Student: The target is a bacterial AraC-type helix-turn-helix protein: MSASSFHKHFRAVTSLSPLQFQKQLRLIEARRLMLAAGNTASSAAFAVGYESVPQFTREYRRMFGLPPARDMEAAKEKVRAAA

The starting antibody Fv, numbered sequentially along each chain, is: VH: EVQLVESGGGLVQPGGSLRLSCAASEITFSNYLMRWVRQAPGKGLEWVSDISVLGSIFYADSVKGRFSISRDNSKNTMYLQMSDLRAEDTAVYYCAREELGWDEYVGVWGQGTTVTVSS VL: DIQMTQSPASLSASVGDRVTISCQASQDIGNELNWYQHKPGRAPKLLIFDASKLLTGVPSRFSGSGSGTHFTLTISSLQPEDIATYYCLQLDEAHVTFGGGTKVEIK

Computed backbone of the complex, before any changes:
């Protein structure tokens, strides 16, 4: 399968290019690091391969709907409300 | 060239319903946060609702419980279902794609569709 | 919600004048602020993102500065095509908020 054919097939199945899919996985892992390991937004961004915290923040907001710090605040609030 | 086109605006009585659509001509929606913004006559821009790439949905307090955003990525179309419409919902409604997406595109806004709520 | 207070509400200036517009946030939003230009009958247009970064294709006479709670948009030499209403937008939370707008006119 040629590279062009692979990208067309991958997009048909996932609705994403391989690069876009990799970026989604990086953002999901960054969120896990912040929730589970206590990483700051900055340290999570760098751990998953971002060189720019502002770019990480914009892409995070696109993926999850809000910035990383606010997402962590919302997660804490949900735990508190459930108690 | 990416274009967003809103439709579904019109005149409606208070308490009525309308469904707005936002269609893209040349792109997929699947990698973008999509947004509704409105401008009432003589007023500034007001955010209405967002839907994120992973499907998280947020509403302005003024419309929460009355408006419902959704998207159909297979049709490159986003919707805003508006119910229990009020005079203060009268506005031009814009759809917008999140600015600075995957570094390939500048944010794109539609030209707007007008909703008039009048008895 | 984070409130954005924009000033002035309107201004008139001559071609070639330096114009400064400000936005004040009700809490620290870091650099999570965009500036938009809105001309009647057209869609809004992004000028500045991350408080100070100029979008490619926007004239260099536009610049943004500030962080935290106070932000400015500057037009170093006002041109006739800059007649518009300008808005700031905070993106530091899920509920994004526009400023009230500044209408810029040529006197």
């Amino acid at each position: 399968m040629s590279a062009s054919s692979f990208h067309k097939h991958f997009r048909a199945v996932t609705s994403l290019s391989p690069l876009q899919f990799q970026k989604q996985l990086r953002l999901i892992e960054a969120r896990r690091l912040m929730l589970a390991a206590g990483n700051t937004a900055s340290s999570a961004a760098f751990a998953v391969g971002y060189e720019s915290v502002p770019q990480f923040t914009r892409e995070y907001r696109r993926m999850f709907g809000l910035p990383p710090a606010r997402d962590m605040e919302a997660a804490k609030e949900k735990v508190r409300a459930a108690a | 060239e990416v274009q967003l086109v809103e439709s579904g605006g019109g005149l409606v009585q208070p308490g009525g319903s309308l469904r707005l659509s936002c269609a893209a001509s040349e792109i997929t929606f699947s990698n973008y946060l999509m947004r509704w913004v409105r401008q009432a006559p003589g007023k500034g821009l007001e955010w209405v609702s967002d839907i994120s790439v992973l499907g998280s949905i947020f509403y302005a307090d003024s419309v929460k419980g009355r408006f419902s955003i959704s998207r159909d990525n297979s049709k490159n179309t986003m919707y805003l279902q508006m119910s229990d419409l009020r005079a203060e919902d009268t506005a031009v409604y814009y759809c917008a794609r999140e600015e600075l997406g995957w570094d390939e595109y500048v944010g794109v806004w539609g030209q707007g569709t007008t909703v008039t709520v009048s008895s | 919600d984070i409130q954005m207070t924009q000033s002035p509400a309107s201004l008139s200036a001559s071609v070639g004048d330096r114009v400064t517009i400000s936005c004040q946030a009700s809490q620290d939003i870091g650099n999570e602020l965009n500036w938009y230009q809105h001309k009647p009958g057209r869609a809004p247009k992004l000028l500045i993102f991350d408080a100070s970064k100029l979008l490619t294709g926007v004239p260099s006479r536009f610049s943004g500065s500030g962080s935290g709670t106070h932000f400015t948009l500057t037009i170093s030499s006002l041109q006739p095509e800059d007649i518009a209403t300008y808005y700031c937008l905070q993106l530091d939370e899920a509920h994004v908020t526009f400023g009230g707008g500044t209408k810029v006119e040529i006197k």

Every structure and binding outcome here is a prediction from a computed interface, not a measurement.

What happens with light-chain E32T/F49N?

Tutor: This candidate underperforms the starting design in silico. Framework residue F49 lies against target R58, and E32 in CDR-L1 grazes target T57; neither replacement keeps a steady contact. Small, polar asparagine probably covers the arginine less well, though either mutation could be responsible. The start remains the running best.

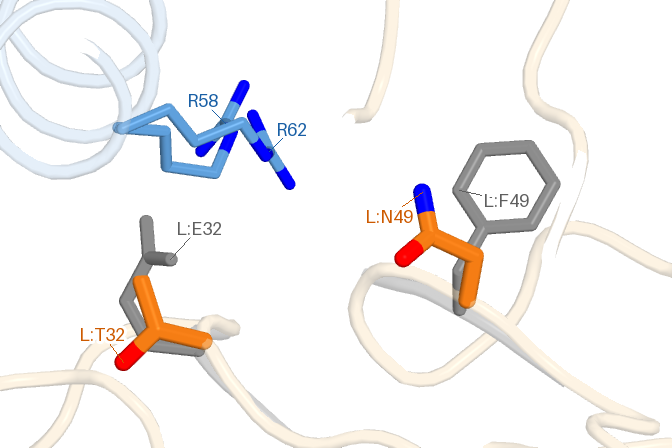
Light-chain E32T/F49N is overlaid near target R58 and R62, with old side chains gray, new ones orange and target residues blue. Only one of the repeated predictions is pictured each time, with dashes for its possible hydrogen bonds; the text counts only contacts that most of the models share.

Student: What about heavy-chain F29S/G101D?

Tutor: Predicted affinity increases greatly, making this the running best. In CDR-H3, G101 only brushes target R62, whereas D101 rests against target K23, a plausible partner for an acid. In CDR-H1, S29 grazes target S15, where phenylalanine has no steady contact.

Nearby, heavy-chain E98 gains a salt bridge to target R61, and heavy-chain L100 gains packing on target L27 and a backbone hydrogen bond to target R62. Light-chain L91 loses its backbone bond to target R61. CDR-H3 seems better seated overall, but the two mutations share the credit.

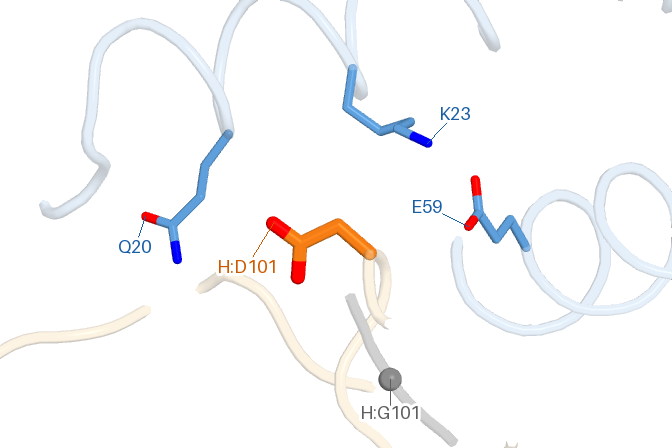
Heavy-chain G101D is overlaid near target Q20, K23 and E59.

Student: How does heavy-chain E99N/L100Y fare?

Tutor: Computed binding goes down sharply, and the pair is dropped. In the running best, both CDR-H3 residues make backbone hydrogen bonds to target R62, and L100 nestles among target L27, E59, R62 and M63. Tyrosine may be too bulky there, but the candidate has no reliable pose from which to read new contacts.

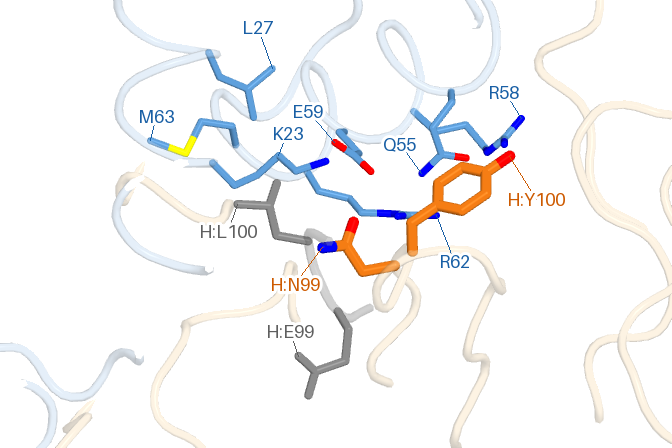
Heavy-chain E99N/L100Y is overlaid near target L27, E59, R62 and M63.

Student: And heavy-chain N31S with light-chain F49I?

Tutor: The pair is predicted to be harmless, with no clear gain, so the running best stays. In CDR-H1, serine keeps the asparagine's hydrogen bond to target Q24 but gives up packing on target L16 and Q20. Heavy-chain S29 picks up a hydrogen bond to target R11, perhaps compensating. Isoleucine still lies against target R58, suggesting that this contact needs no aromatic ring.

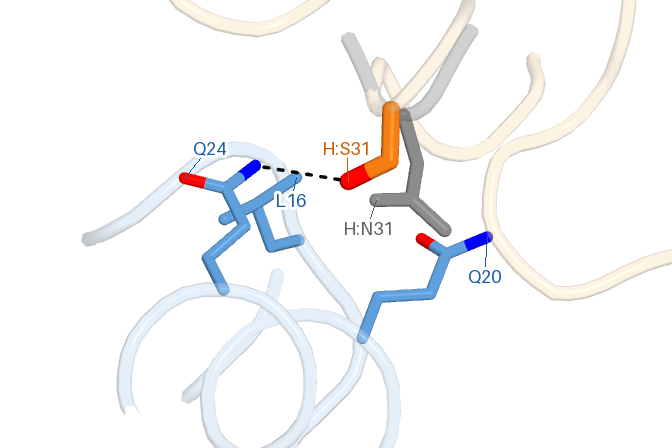
Heavy-chain N31S is shown with target L16, Q20 and Q24.

Student: What does heavy-chain N31H/S52V do?

Tutor: It underperforms badly in silico and is not kept. Before mutation, N31 hydrogen-bonds to target Q24, while S52 in CDR-H2 bonds to the backbone of target M63 and sits against target F64. Valine has no hydroxyl to offer, and histidine is bulkier than asparagine. Either could matter, but the modelled pose is too uncertain to say.

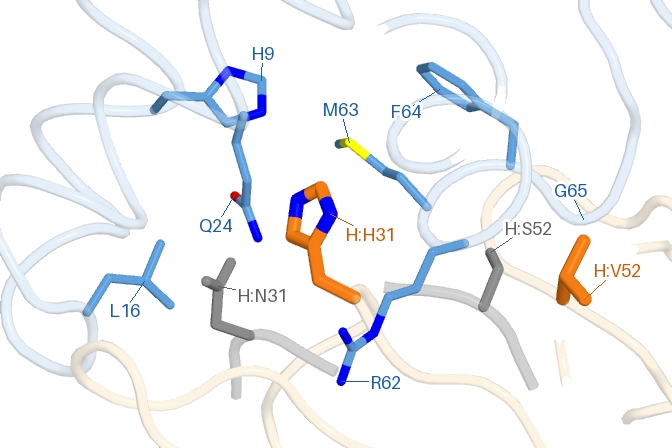
Heavy-chain N31H/S52V is shown with target L16, Q24, M63 and F64.

Student: What comes of heavy-chain E98D/D101Y?

Tutor: Predicted affinity decreases steeply, leaving the running best in place. E98 forms salt bridges with target R61 and R62, but aspartate makes no steady contact: the charge is the same, yet the reach is apparently too short. Y101 only skims target K23, where D101 packs. Heavy-chain L100 also leaves target L27, and the hydrogen bonds from heavy-chain N31 and E99 disappear.

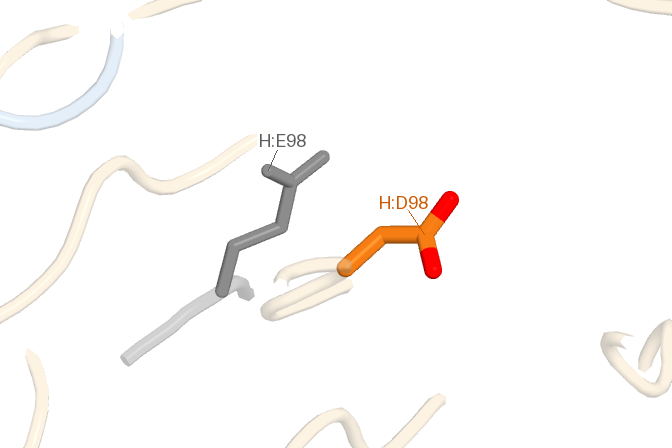
Heavy-chain E98D is shown in an overlay of the two designs.

Student: Suppose we take heavy-chain L100G with light-chain F49W?

Tutor: That is predicted to be very harmful, so neither is retained. Glycine keeps the backbone bond to target R62 but loses leucine's packing, and heavy-chain E98 loses its salt bridge to that arginine. New contacts from heavy-chain S56 and W102 do not make up the difference. Since W49 still lies on target R58, the missing leucine is the likelier cause.

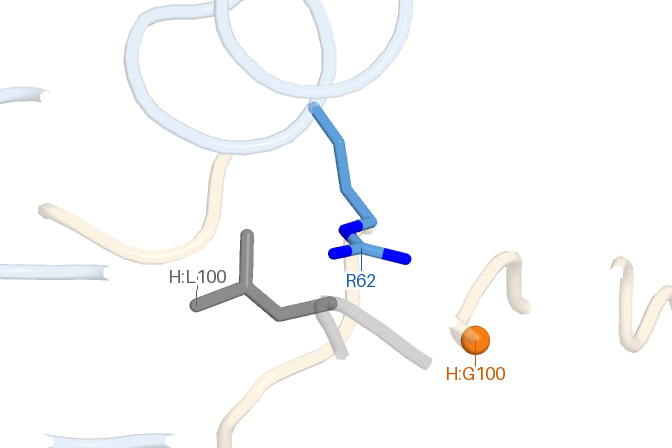
Heavy-chain L100G is overlaid near target R62.

Student: How about heavy-chain V53I with light-chain D28T?

Tutor: Computed binding goes up, and both mutations join the running best. In CDR-H2, isoleucine keeps valine's backbone-to-backbone bond with target R62 and its packing on target R62 and M63, though not on Q24. Light-chain position 28, in CDR-L1, grazes target R70 either way. Heavy-chain L100 actually stops packing on target R62 and M63, so the contacts do not explain the gain.

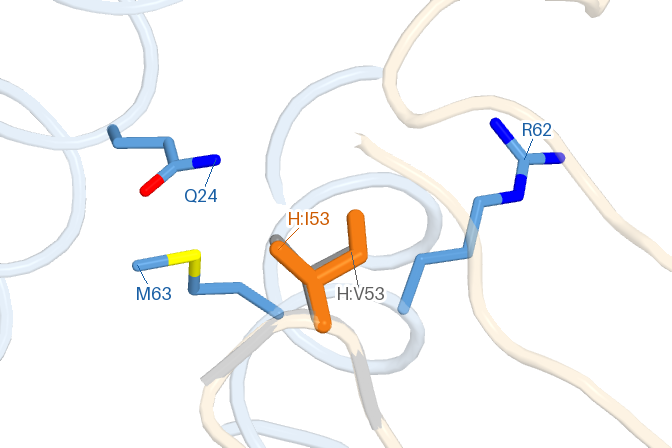
Heavy-chain V53I is shown with target Q24, R62 and M63.

Student: What is the result of heavy-chain S56T with light-chain H95T?

Tutor: The candidate underperforms the running best in silico and is set aside. Heavy-chain position 56, in CDR-H2, just brushes target F64 with either side chain, and light-chain position 95, in CDR-L3, has no steady target contact before or after. The contacts offer no reason for the decline.

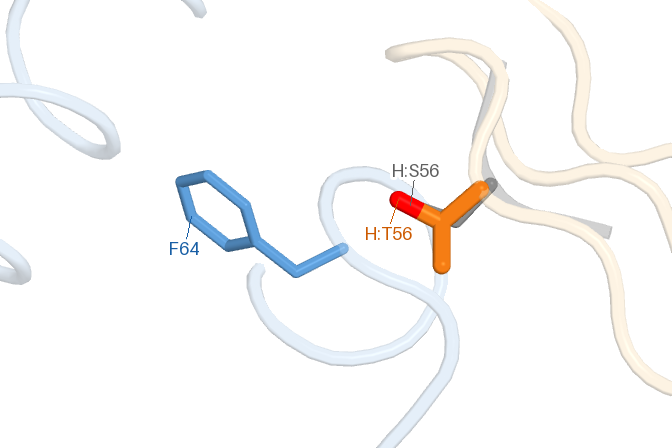
Heavy-chain S56T is shown beside target F64.

Student: And heavy-chain S52T/L54M?

Tutor: Computed binding goes down a long way, so the running best stands. Both CDR-H2 replacements keep their hydrogen bonds to the backbone of target M63 and their packing on target F64, and methionine even reaches target I28. Light-chain contacts shift around target P67 and R70. None of this accounts for so large a loss, though threonine's branch or methionine's flexibility might suit this turn poorly.

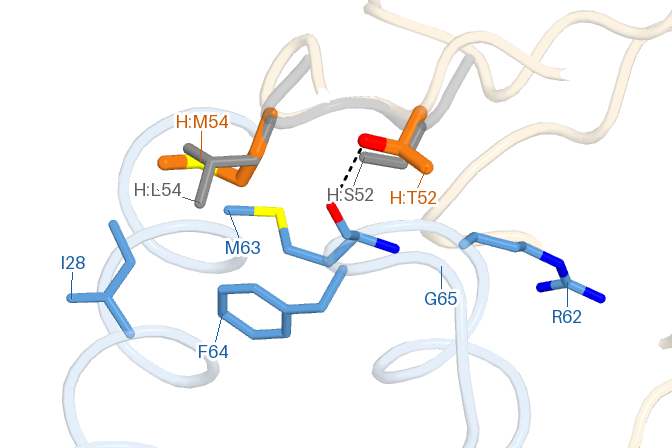
Heavy-chain S52T/L54M is shown with target I28, M63 and F64.

Student: What follows from heavy-chain D101G with light-chain N31L?

Tutor: Predicted affinity decreases, and D101 stays. In the running best, it hydrogen-bonds to target Q20 and lies against target K23. Glycine instead makes backbone bonds to target K23, Q55 and E59, while heavy-chain L100 loses its backbone bond to target R62. Light-chain position 31, in CDR-L1, has no steady contact either way, so I suspect the lost aspartate, despite the new bonds.

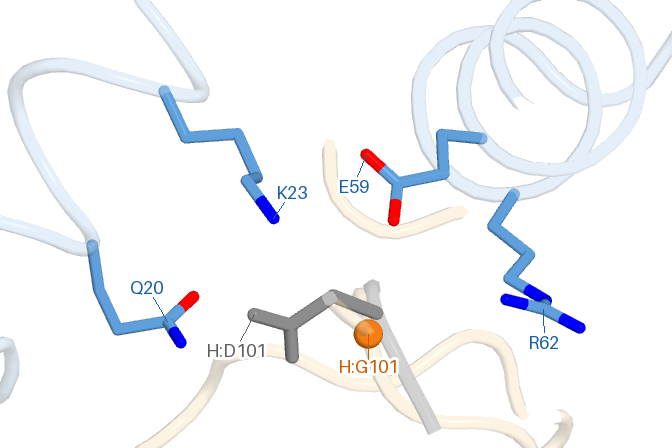
Heavy-chain D101G is shown with target Q20, K23, E59 and R62.

Student: What about heavy-chain F58Q/D101G?

Tutor: This pair is predicted to be strongly harmful and is also dropped. F58 in CDR-H2 covers target G65, whose lack of a side chain lets a flat ring approach; glutamine makes no steady contact. G101 bonds through its backbone to target K23 and E59, and heavy-chain L100 again loses its bond to target R62. Heavy-chain D50 replaces E98 in the salt bridge to target R61. The deeper fall suggests that the ring matters, although the accompanying mutations differ.

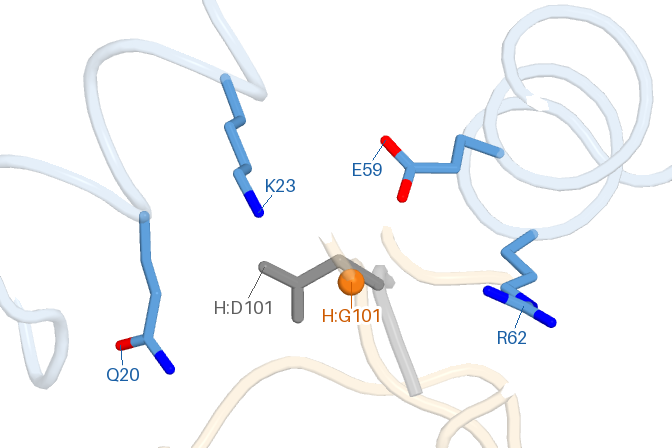
Heavy-chain D101G is shown among target Q20, K23, E59 and R62.

Student: How does heavy-chain N31H/L100Y compare?

Tutor: It underperforms by a wide margin in silico, and the running best is unchanged. Histidine bonds to the backbone of target S15 and still touches target L16, but loses target Q20 and Q24. Tyrosine keeps the backbone bond to target R62 yet lies against target R58, away from leucine's site among target K23, Q24, L27 and E59. Heavy-chain E98 loses its salt bridges too. The rings may not fit, but neither mutation appears alone.

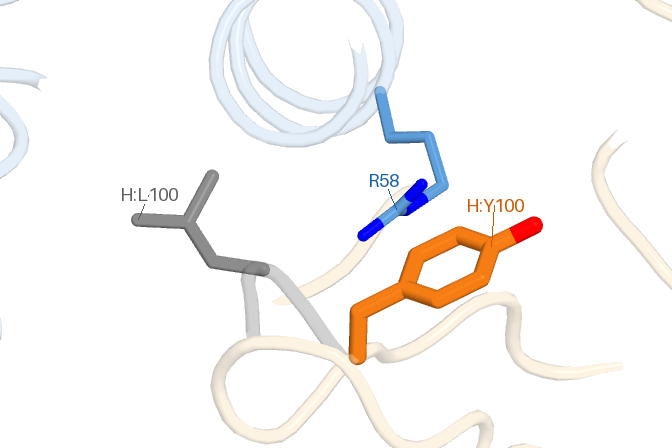
Heavy-chain L100Y is overlaid near target R58.

Student: What happens with heavy-chain E98I/E99P?

Tutor: Predicted affinity decreases markedly, so both glutamates stay. Isoleucine still packs on target R62 but cannot form salt bridges with it or target R61. E99 only grazes target Q20 and R62, and proline grazes just the latter. Heavy-chain D101 also ends up near the like charge of target E59. As with E98D, lost salt bridges are a likely cause, though proline may also distort CDR-H3.

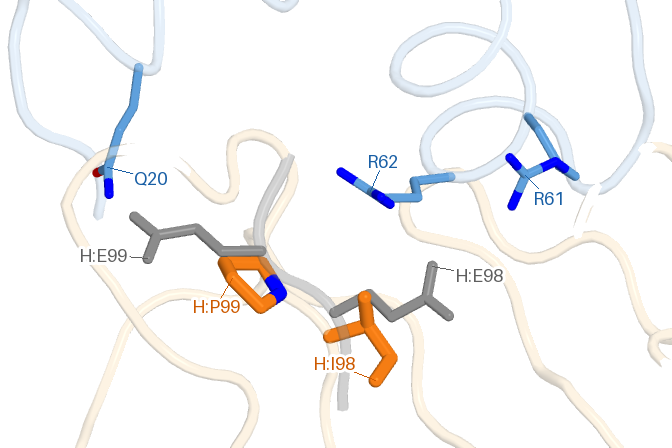
Heavy-chain E98I/E99P is shown with target Q20, R61 and R62.

Student: And heavy-chain D103S with light-chain L91F?

Tutor: Computed binding goes down heavily, and neither is carried forward. D103 in CDR-H3 skims target Q55 and R58, while serine has no steady contact. In CDR-L3, phenylalanine packs on target R61 as leucine does and adds a backbone bond to it; heavy-chain D50 gains a salt bridge there too. However, heavy-chain L100 loses its bond to target R62. CDR-H3 may shift, but the contacts only partly explain the fall.

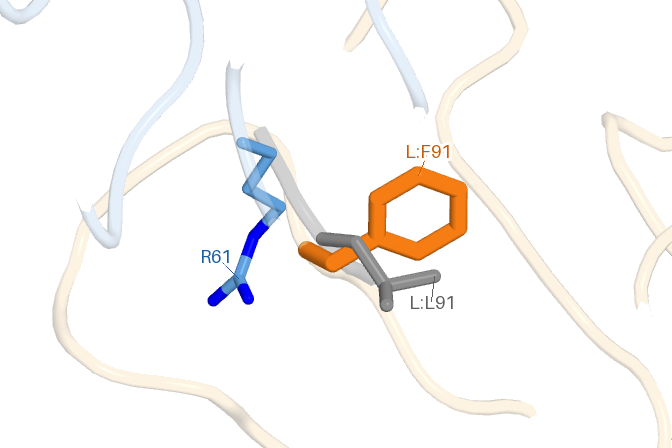
Light-chain L91F is shown beside target R61.

Student: What does heavy-chain W102Q with light-chain T28Q do?

Tutor: Predicted affinity is essentially unchanged, and the running best stays. W102 in CDR-H3 only brushes target R62, and its replacement brushes target E59. Light-chain position 28 still grazes target R70. Both positions seem peripheral enough to accept glutamine.

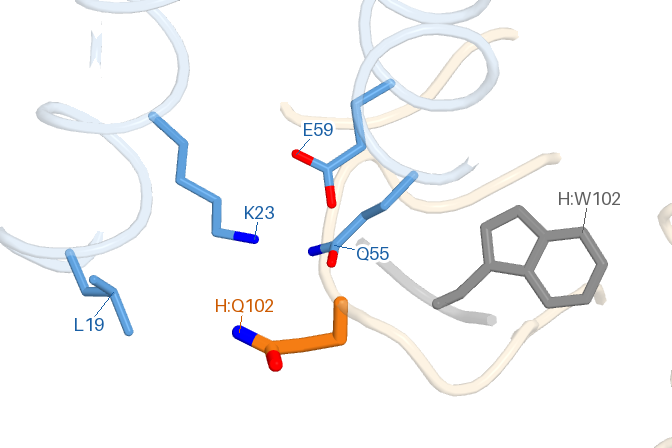
Heavy-chain W102Q is overlaid near target K23, Q55 and E59.

Student: How about heavy-chain L54G with light-chain A94Y?

Tutor: The combination is predicted to be severely harmful and is not kept. Glycine preserves the backbone bond with target M63 but loses leucine's hydrophobic packing on target M63 and F64. In CDR-L3, tyrosine touches target L66 just as alanine does. The lost packing is the more visible explanation, though tyrosine's bulk could contribute.

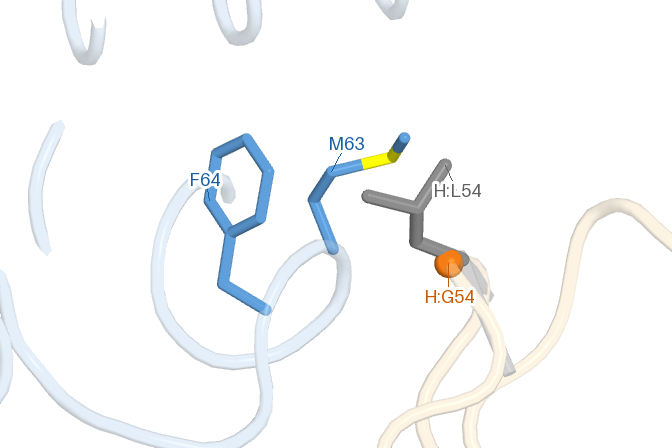
Heavy-chain L54G is shown with target M63 and F64.

Student: Which design is best overall?

Tutor: The one with heavy-chain F29S/V53I/G101D and light-chain D28T. It far outperforms the start in silico, and its interface is predicted with confidence: VH: EVQLVESGGGLVQPGGSLRLSCAASEITSSNYLMRWVRQAPGKGLEWVSDISILGSIFYADSVKGRFSISRDNSKNTMYLQMSDLRAEDTAVYYCAREELDWDEYVGVWGQGTTVTVSS VL: DIQMTQSPASLSASVGDRVTISCQASQTIGNELNWYQHKPGRAPKLLIFDASKLLTGVPSRFSGSGSGTHFTLTISSLQPEDIATYYCLQLDEAHVTFGGGTKVEIK

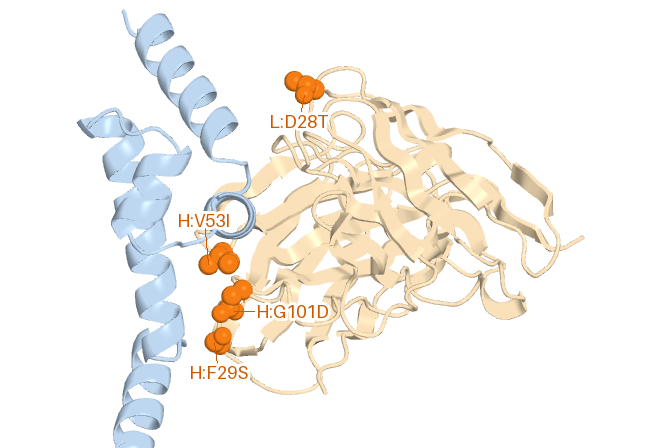
The whole final complex shows the target in pale blue, the binder in pale orange and the mutated side chains as orange spheres.

Student: So what does this target want from a binder?

Tutor: The predictions favor a CDR-H3 with a long acid at heavy-chain 98 for target R61 and R62, leucine at 100 against target L27 and its neighbors, and aspartate at 101 by target Q20 and K23. In CDR-H2, they favor serine at heavy-chain 52, isoleucine at 53 and leucine at 54, combining backbone bonds with packing along target R62 to F64, plus a ring at 58 over target G65. Heavy-chain 31 suits a small polar residue that bonds to target Q24.

On the light chain, a hydrophobic residue at 49 and the acid D50 meet target R58, L91 lies on target R61, and D92 pairs with target R70.

With the caution that every mutation comes in a pair, the predictions argue against shortening or neutralizing heavy-chain E98, placing rings at heavy-chain 31, 100 or 101, and stripping heavy-chain 54, 100 or 101 down to glycine. Even conservative mutations in CDR-H2 can lower computed binding, and added contacts alone do not guarantee a gain.